The target is a dinitrogenase iron-molybdenum cofactor biosynthesis domain-containing protein from Methanococcus maripaludis. The site combines a helix near its C terminus with neighbouring strands and loops, and the binder is a nanobody.

Target sequence: MRIAIASEGKDSNSEISSAAARAPYFLIYEDNKLIEAMKNPFAIGGGGAGWSVAHIMAKNKVDLFIAGKIGENLESALKGKNITFKEESGKKVSDIFEKM

Starting nanobody: QVQLQESGGGLVQAGGSLRLSCAGSGRGVAIVRMAWFRQAPGKEREFVSSINLFTLRIVYRDSVKGRFTIARDNAANAVYLQMNSLKPEDTAVYYCAARVLFQEGLYWGQGTQVTVSS

A model of the two together, with the target as the first chain:
Amino acid sequence: MRIAIASEGKDSNSEISSAAARAPYFLIYEDNKLIEAMKNPFAIGGGGAGWSVAHIMAKNKVDLFIAGKIGENLESALKGKNITFKEESGKKVSDIFEKM
Amino acid sequence: QVQLQESGGGLVQAGGSLRLSCAGSGRGVAIVRMAWFRQAPGKEREFVSSINLFTLRIVYRDSVKGRFTIARDNAANAVYLQMNSLKPEDTAVYYCAARVLFQEGLYWGQGTQVTVSS
């Protein structure tokens, strides 16, 4: 199972980003291991970030996408690719794994 | 839904060793923490050890520190419990438990018997 987390930084001590499709990084976990801190090529730029991010998530076989806030365009694009998503605001990446 | 399968239980003399294994399976879920509990006849189920599969943080019950070692296996959602210097007081049914991301409560295996004879 692959999990992608929109992140303000490169490691699990970073805040989960509410910018979602415009987050600076996506942290990719597979089998409970961080396998990539992907720099988001769509963090800055014109429109279509939601579609573009959903595309790269599908290309990376992401099963679950987590961000602080997920806008309608990104949500629709993720649904179209059968990617599950969850909003987790006000937390560090590591906090979602420590929650009991 | 998560299914947990324990293995490795048995009969061993005091001072001996056993290794318990637990494998978790479940479609569309992320197991965050796996743990071992044990229950002796007529007693409440008690915590033994746990490991967070993402952060690798480990916790032990004080009475087993230095004797038991929990670790994740190479396979996804798998852990083992290496039990050394076993005592008759360690005799119990050992249960594997798992906590799933964004879900409350624990999933439980069916248990494996560990019997330590003098």

Numbering runs sequentially along each chain, without an antibody numbering scheme. All structures and binding effects here are model predictions, and none is an experimental finding.

At the start, the nanobody's CDR1 and CDR2 loops meet the target around Asn32, Phe97 and Glu98, while CDR3 reaches Phe97, the chain's end and the strands carrying Leu64, Ile66 and Lys86. Every replacement is made in the binder. Each variant is compared with the parent sequence, the best design so far, and is carried forward only if it improves on it.

## Variant 1: positions 33 and 54

Is changing arginine 33 to leucine and phenylalanine 54 to alanine favourable for binding?

Result: No, the prediction is unfavourable. In the parent sequence, Arg33 in CDR1 forms a salt bridge with target Glu98, and Phe54 in CDR2 packs against target Tyr29, Asn32 and Phe97. The variant cannot be placed reliably on the target. Losing either the charge or the ring could be responsible.

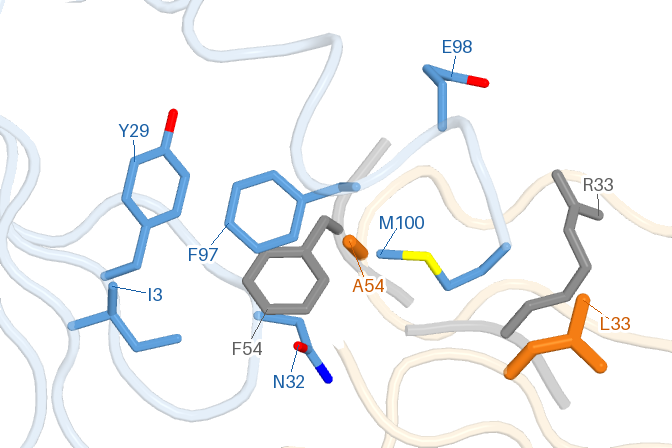
Binder replacements Arg33 to Leu and Phe54 to Ala, with old side chains gray, new ones orange, and target residues including Tyr29, Phe97 and Glu98 blue. The close-ups each come from a single predicted structure, whose polar contacts are dashed; some don't hold up in repeat predictions, and the text doesn't count them.

## Variant 2: position 54

Does phenylalanine 54 to leucine leave the target bound more firmly than the parent sequence does?

Result: No, less firmly, the model predicts. No dependable pose emerges. Leucine is still hydrophobic, but its shape may fit poorly where the ring meets target Tyr29 and Phe97.

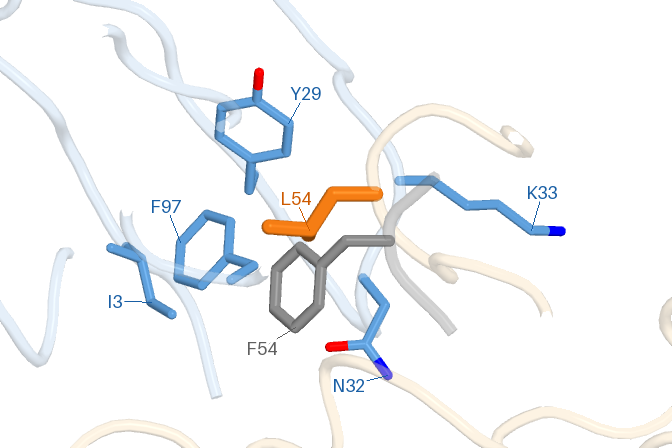
Binder Phe54 to Leu, with target Tyr29, Asn32 and Phe97.

## Variant 3: position 33

Is binding lower or higher after arginine 33 to lysine?

Result: Neither; predicted binding is essentially the same. The salt bridge with target Glu98 gives way to a hydrogen bond with the backbone of target Met100. This suggests that a long, positive side chain can find more than one useful partner here.

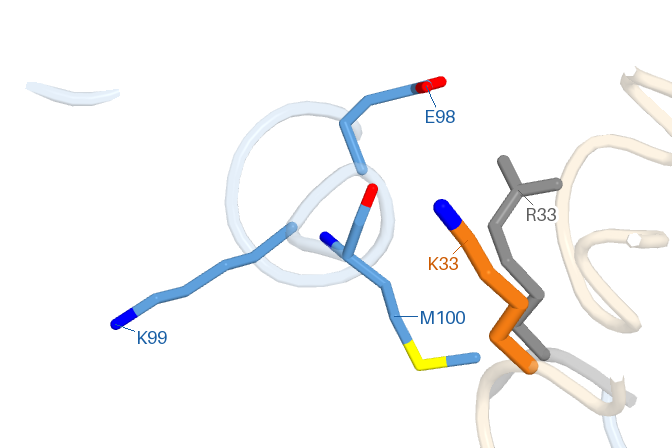
Binder Arg33 to Lys, with target Glu98, Lys99 and Met100.

## Variant 4: position 101

Would leucine 101 to glutamine strengthen the binder's grip?

Result: No, it is predicted to weaken the grip. Leu101 in CDR3 rests against target Phe97, whereas the variant's position is uncertain. A polar amide is probably a poor substitute on this hydrophobic surface.

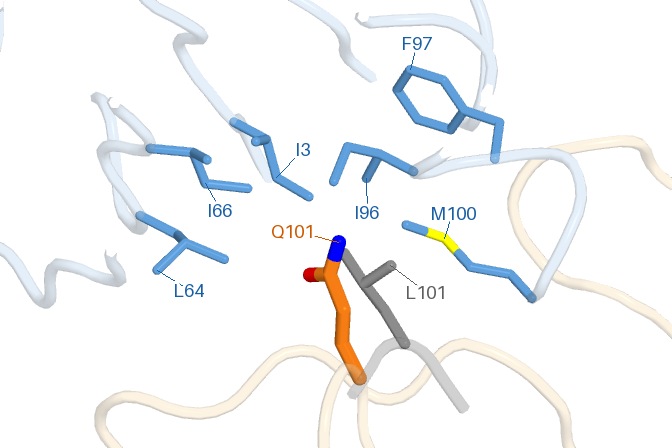
Binder Leu101 to Gln, with target Ile96, Phe97 and Met100.

## Variant 5: position 102

Is phenylalanine 102 to isoleucine a favourable change?

Result: No, it is computed to be unfavourable. Phe102 in CDR3 lies across target Leu64, Ile66, Lys86 and Glu88. The variant yields no trustworthy pose, perhaps because a shorter, branched side chain cannot span that patch.

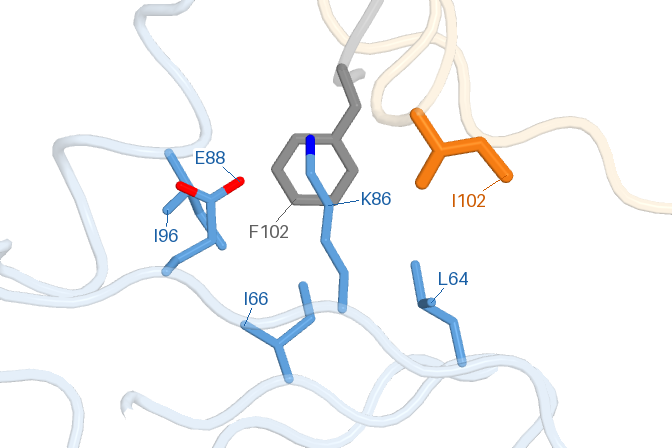
Binder Phe102 to Ile, with target Leu64, Ile66, Lys86 and Glu88.

## Variant 6: position 28

Is the target held more firmly after glycine 28 to lysine?

Result: Yes, more firmly in the prediction, and this becomes the parent sequence. Gly28 in CDR1 only grazes target Met1. Lysine reaches target Asp63, packing against it and forming a salt bridge, which likely explains the gain.

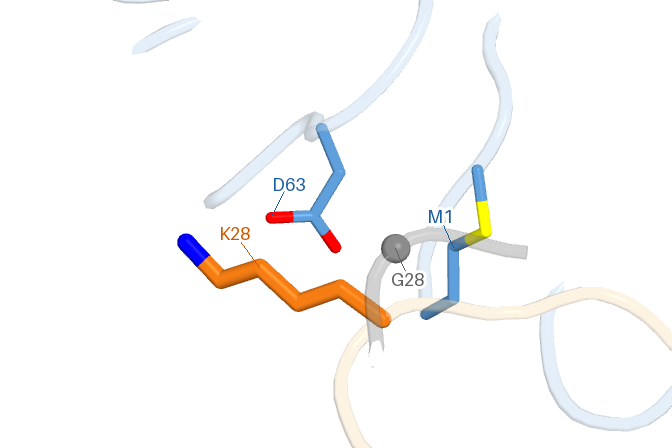
Binder Gly28 to Lys, with target Met1 and Asp63.

## Variant 7: positions 31, 52 and 57

Is binding lower or higher after isoleucine 31 to asparagine, asparagine 52 to tryptophan and arginine 57 to aspartate?

Result: Predicted binding is far lower. In the parent sequence, the backbone of Ile31 hydrogen-bonds to target Asn32, Asn52 hydrogen-bonds to the backbone of target Phe97, and Arg57 has no stable contact. The variant has no reliable pose. Tryptophan may crowd the helix and aspartate may repel target Glu98, but the effects cannot be separated.

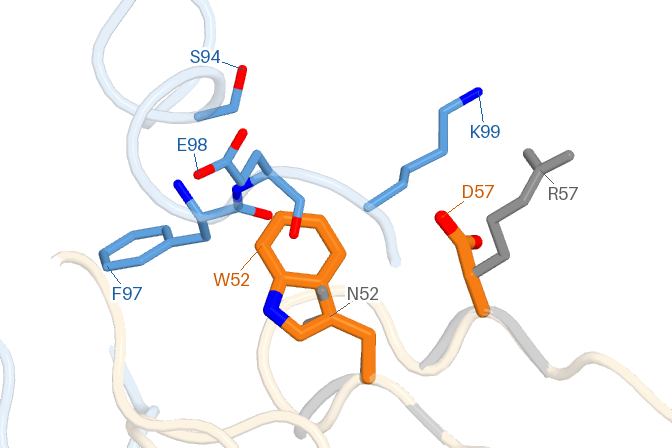
Binder Asn52 to Trp and Arg57 to Asp, laid onto the earlier design's pose, with target Phe97, Glu98 and Lys99.

## Variant 8: positions 33 and 102

Would arginine 33 to leucine with phenylalanine 102 to isoleucine strengthen the grip?

Result: No, the modelled grip is much weaker. In this parent sequence, Arg33 hydrogen-bonds to the backbone of target Lys99 and packs against target Met100, while Phe102 covers the strand patch. The variant cannot be confidently positioned. Ile102 is already unfavourable alone, so Leu33's share is unclear.

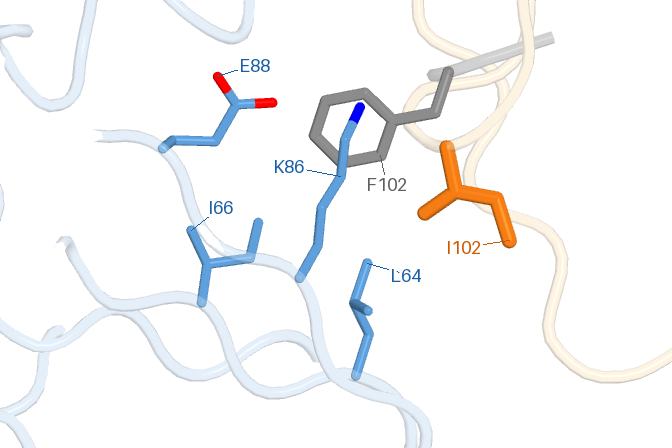
Binder Phe102 to Ile, with target Leu64, Ile66, Lys86 and Glu88.

## Variant 9: position 28

Is lysine 28 to arginine favourable for binding?

Result: It is predicted to be neutral. Arginine keeps the packing and salt bridge with target Asp63 and adds a hydrogen bond to the backbone of target Asn82, while binder Phe102 picks up target Ile96. The additions bring no clear benefit, suggesting that the charge pair is what matters.

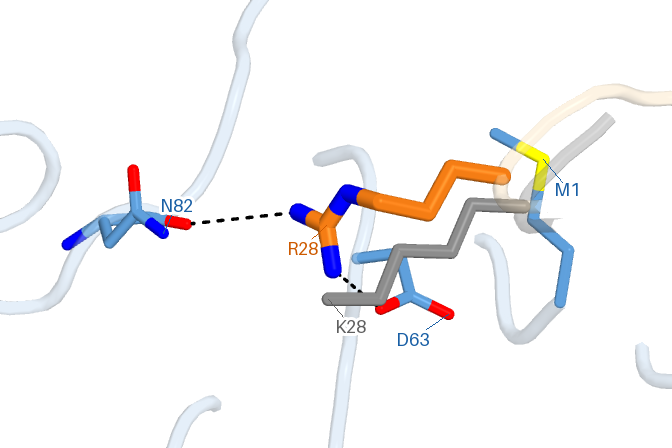
Binder Lys28 to Arg, with target Met1, Asp63 and Asn82.

## Variant 10: positions 29, 54 and 99

Do valine 29 to leucine, phenylalanine 54 to valine and arginine 99 to glycine leave the target bound more firmly?

Result: No, about as firmly, by prediction. Binder position 29 still skims target Met1, and Gly99 gives up only a faint contact with target Met100. Val54 keeps target Asn32 and Phe97 but loses target Tyr29, and binder Phe102 gains target Ile96. A ring at 54 is thus dispensable in this combination; the contacts do not explain why valine is tolerated here when leucine alone is not.

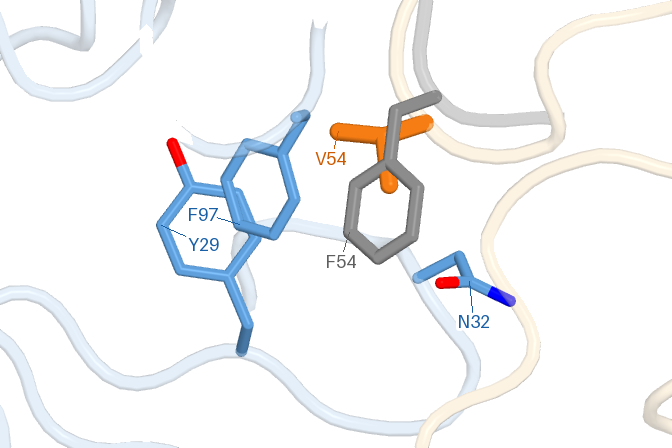
Binder Phe54 to Val, with target Tyr29, Asn32 and Phe97.

## Variant 11: position 54

Is binding lower or higher after phenylalanine 54 to lysine?

Result: Far lower, according to the model, which settles on no clear pose. The ring's place against target Tyr29, Asn32 and Phe97 probably suits a charge badly, since burying one without a partner is costly.

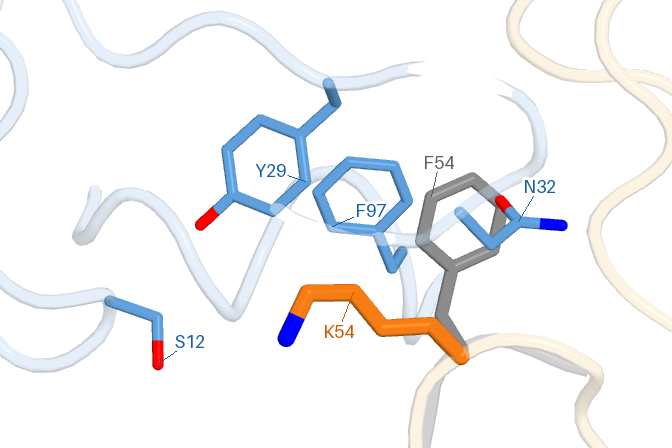
Binder Phe54 to Lys, with target Tyr29, Asn32 and Phe97.

## Variant 12: position 102

Would phenylalanine 102 to tyrosine strengthen the grip?

Result: Yes, it strengthens predicted binding and is carried forward. The ring still covers target Leu64, Ile66, Lys86 and Glu88, and the new hydroxyl can hydrogen-bond to that glutamate. Binder Leu101 shifts from target Phe97 to Ile96. Adding a polar bond while preserving the ring's packing plausibly accounts for the improvement.

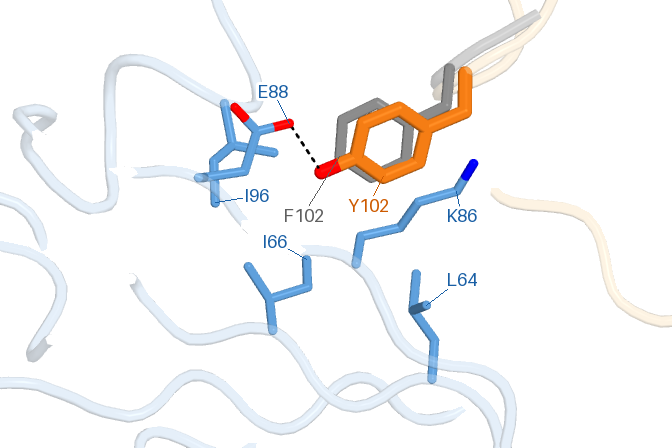
Binder Phe102 to Tyr, with target Leu64, Ile66, Lys86 and Glu88.

## Variant 13: position 31

Is isoleucine 31 to threonine a favourable change?

Result: The prediction is neither favourable nor harmful. This CDR1 residue bonds to target Asn32 through its backbone, which threonine does equally. Binder framework residue Arg72 gains packing and a hydrogen bond with target Asn32 and moves away from the like-charged target Lys33, without evident benefit.

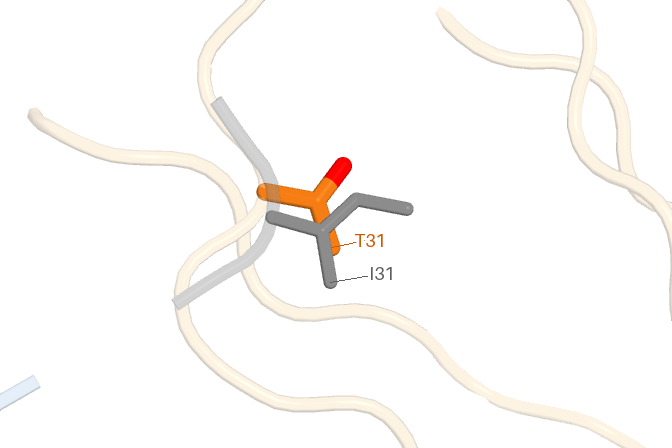
Binder Ile31 to Thr, with no target residue close enough to be drawn.

## Variant 14: position 53

Is the target bound more firmly after leucine 53 to phenylalanine?

Result: No, it is expected to be held just as firmly. Both side chains rest on target Asn32, so the larger ring finds no new partner. Binder Arg72 rearranges as in the previous variant, and binder Leu101 loses contact with target Ile96.

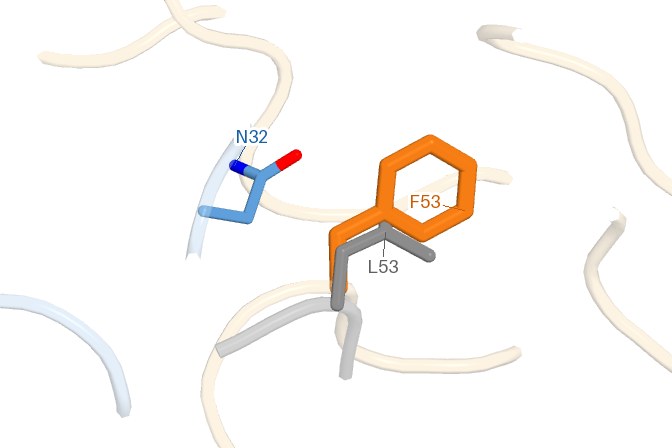
Binder Leu53 to Phe, with target Asn32.

## Variant 15: positions 55, 56 and 57

Is binding lower or higher after threonine 55 to phenylalanine, leucine 56 to glycine and arginine 57 to tyrosine?

Result: Predicted binding is higher, and all three CDR2 replacements enter the parent sequence. Thr55 packs against target Glu98, whereas Phe55 spreads over target Ser12, Ser94 and Phe97. Position 56 has no lasting contact before or after, and Tyr57 gives up a salt bridge with target Glu98. Binder Arg72 again bonds to target Asn32 and leaves target Lys33. The broader packing may outweigh the lost charge pair, though no single replacement can be credited.

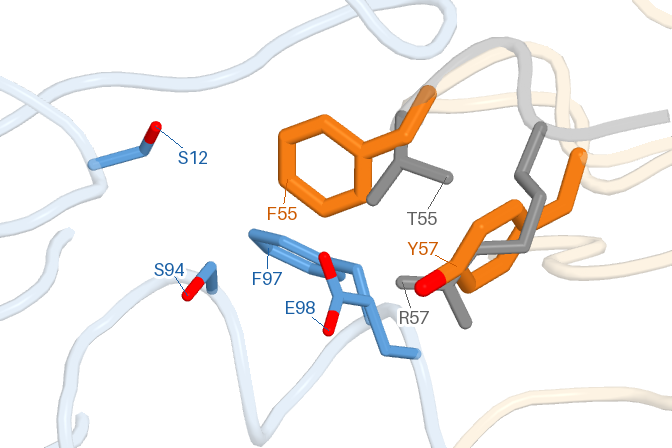
Binder Thr55 to Phe and Arg57 to Tyr, with target Ser12, Ser94, Phe97 and Glu98.

## Variant 16: positions 29 and 32

Would valine 29 to phenylalanine with valine 32 to isoleucine strengthen the grip?

Result: Yes, the computed grip is stronger, and both are kept. Binder Phe29, like valine, only brushes target Met1. Binder Ile32 retains target Phe97 and extends to Glu98. Its extra carbon may fill the interface better, but neither CDR1 replacement is tested alone.

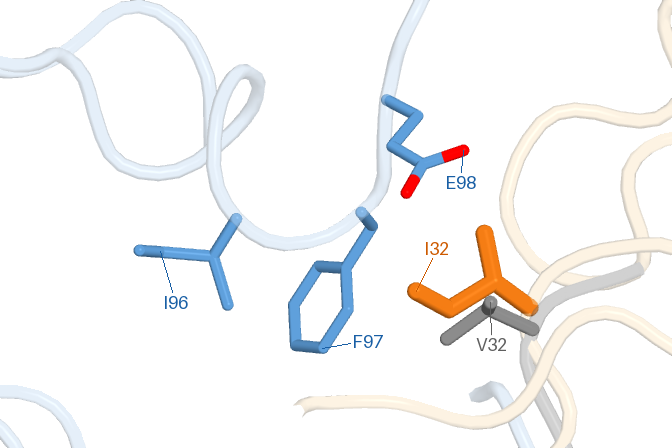
Binder Val32 to Ile, with target Ile96, Phe97 and Glu98.

## Variant 17: position 102

Is tyrosine 102 to tryptophan favourable for binding?

Result: No, it is predicted to be strongly unfavourable. Tryptophan keeps the same packing partners and a hydrogen bond to target Glu88, so local contacts do not explain the drop. Elsewhere, binder Lys28 trades its salt bridge with target Asp63 for a hydrogen bond to the target Asn82 backbone, and binder Phe55 swaps target Ser12 for Glu98. The bulkier ring may shift the whole binder.

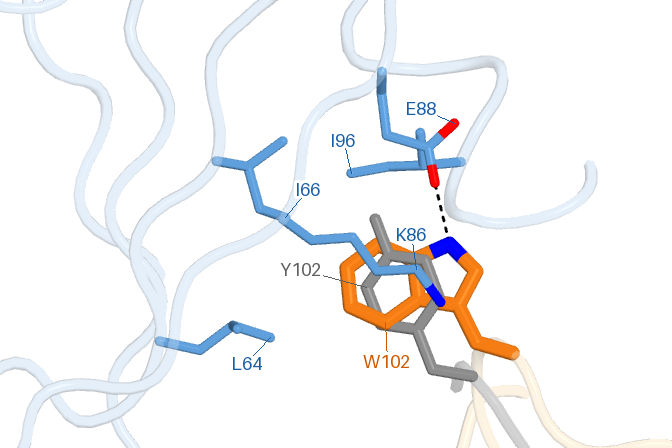
Binder Tyr102 to Trp, with target Leu64, Ile66, Lys86 and Glu88.

## Variant 18: positions 32 and 54

Do isoleucine 32 to arginine and phenylalanine 54 to tyrosine leave the target bound more firmly?

Result: No, much less firmly in the model. Binder Arg32 stays against target Phe97 and forms a salt bridge with target Glu98, while binder Arg99 loses its own bridge to that residue. Tyr54 keeps the old ring's partners, and binder Phe55 gains target Glu98. Competition for the glutamate, or polar groups in a hydrophobic region, could explain the loss.

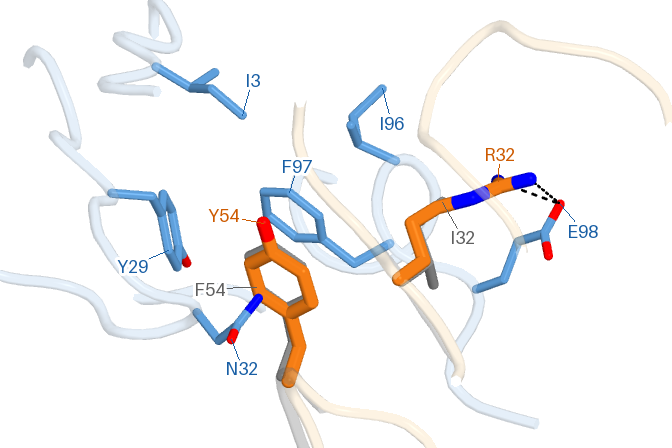
Binder Ile32 to Arg and Phe54 to Tyr, with target Tyr29, Asn32, Phe97 and Glu98.

## Variant 19: positions 29, 53 and 54

Is binding lower or higher after phenylalanine 29 to valine, leucine 53 to tyrosine and phenylalanine 54 to serine?

Result: It is predicted to be far lower, and the pose is unresolved. In the parent sequence, Phe29 hardly meets target Met1, Leu53 rests on target Asn32, and Phe54 packs against target Tyr29, Asn32 and Phe97. Small, polar Ser54 is a plausible cause, although its effect is not isolated.

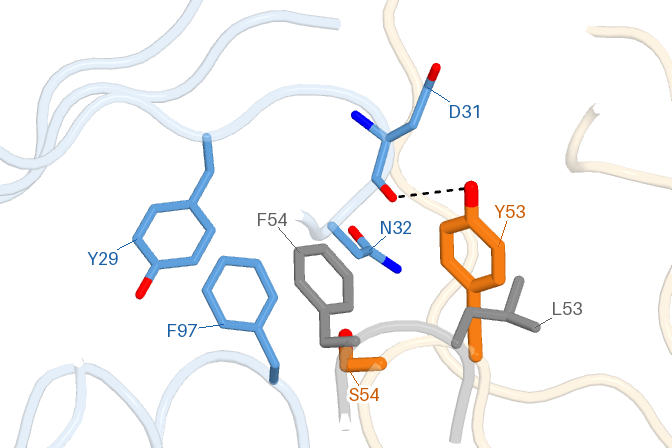
Binder Leu53 to Tyr and Phe54 to Ser, with target Tyr29, Asp31, Asn32 and Phe97.

## The final design

The best design is variant 16, with a confidently modelled interface and far better predicted binding than the start. It carries Lys28, Phe29, Ile32, Phe55, Gly56, Tyr57 and Tyr102 as replacements.

Final nanobody: QVQLQESGGGLVQAGGSLRLSCAGSGRKFAIIRMAWFRQAPGKEREFVSSINLFFGYIVYRDSVKGRFTIARDNAANAVYLQMNSLKPEDTAVYYCAARVLYQEGLYWGQGTQVTVSS

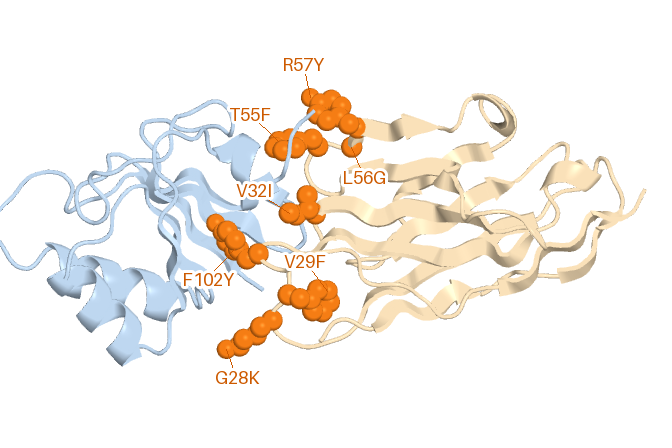
The whole final complex, with the target pale blue, the binder pale orange and side chains that differ from the start as orange spheres.

## What the target wants

The predictions favour hydrophobic packing around target Phe97, supplied by binder Ile32, Phe54 and Phe55, with binder Leu101 against neighbouring target Ile96. Across target Leu64, Ile66, Lys86 and Glu88, they favour tyrosine at binder position 102, pairing a single ring with a hydrogen bond. Opposite target Asp63, they favour lysine or arginine at binder position 28.

Polar contacts complete the modelled interface. Binder Arg33 and Asn52 bond to the target backbone at the helix end, and binder Arg99 pairs with target Glu98. There is some latitude for lysine at binder position 33, threonine at 31 and phenylalanine at 53.

The predictions argue against lysine or leucine at binder position 54, glutamine at 101, and isoleucine or tryptophan at 102. Arginine at 32, tryptophan at 52, leucine at 33, and alanine, serine or tyrosine at 54 also call for caution, though they appear only in unfavourable combinations.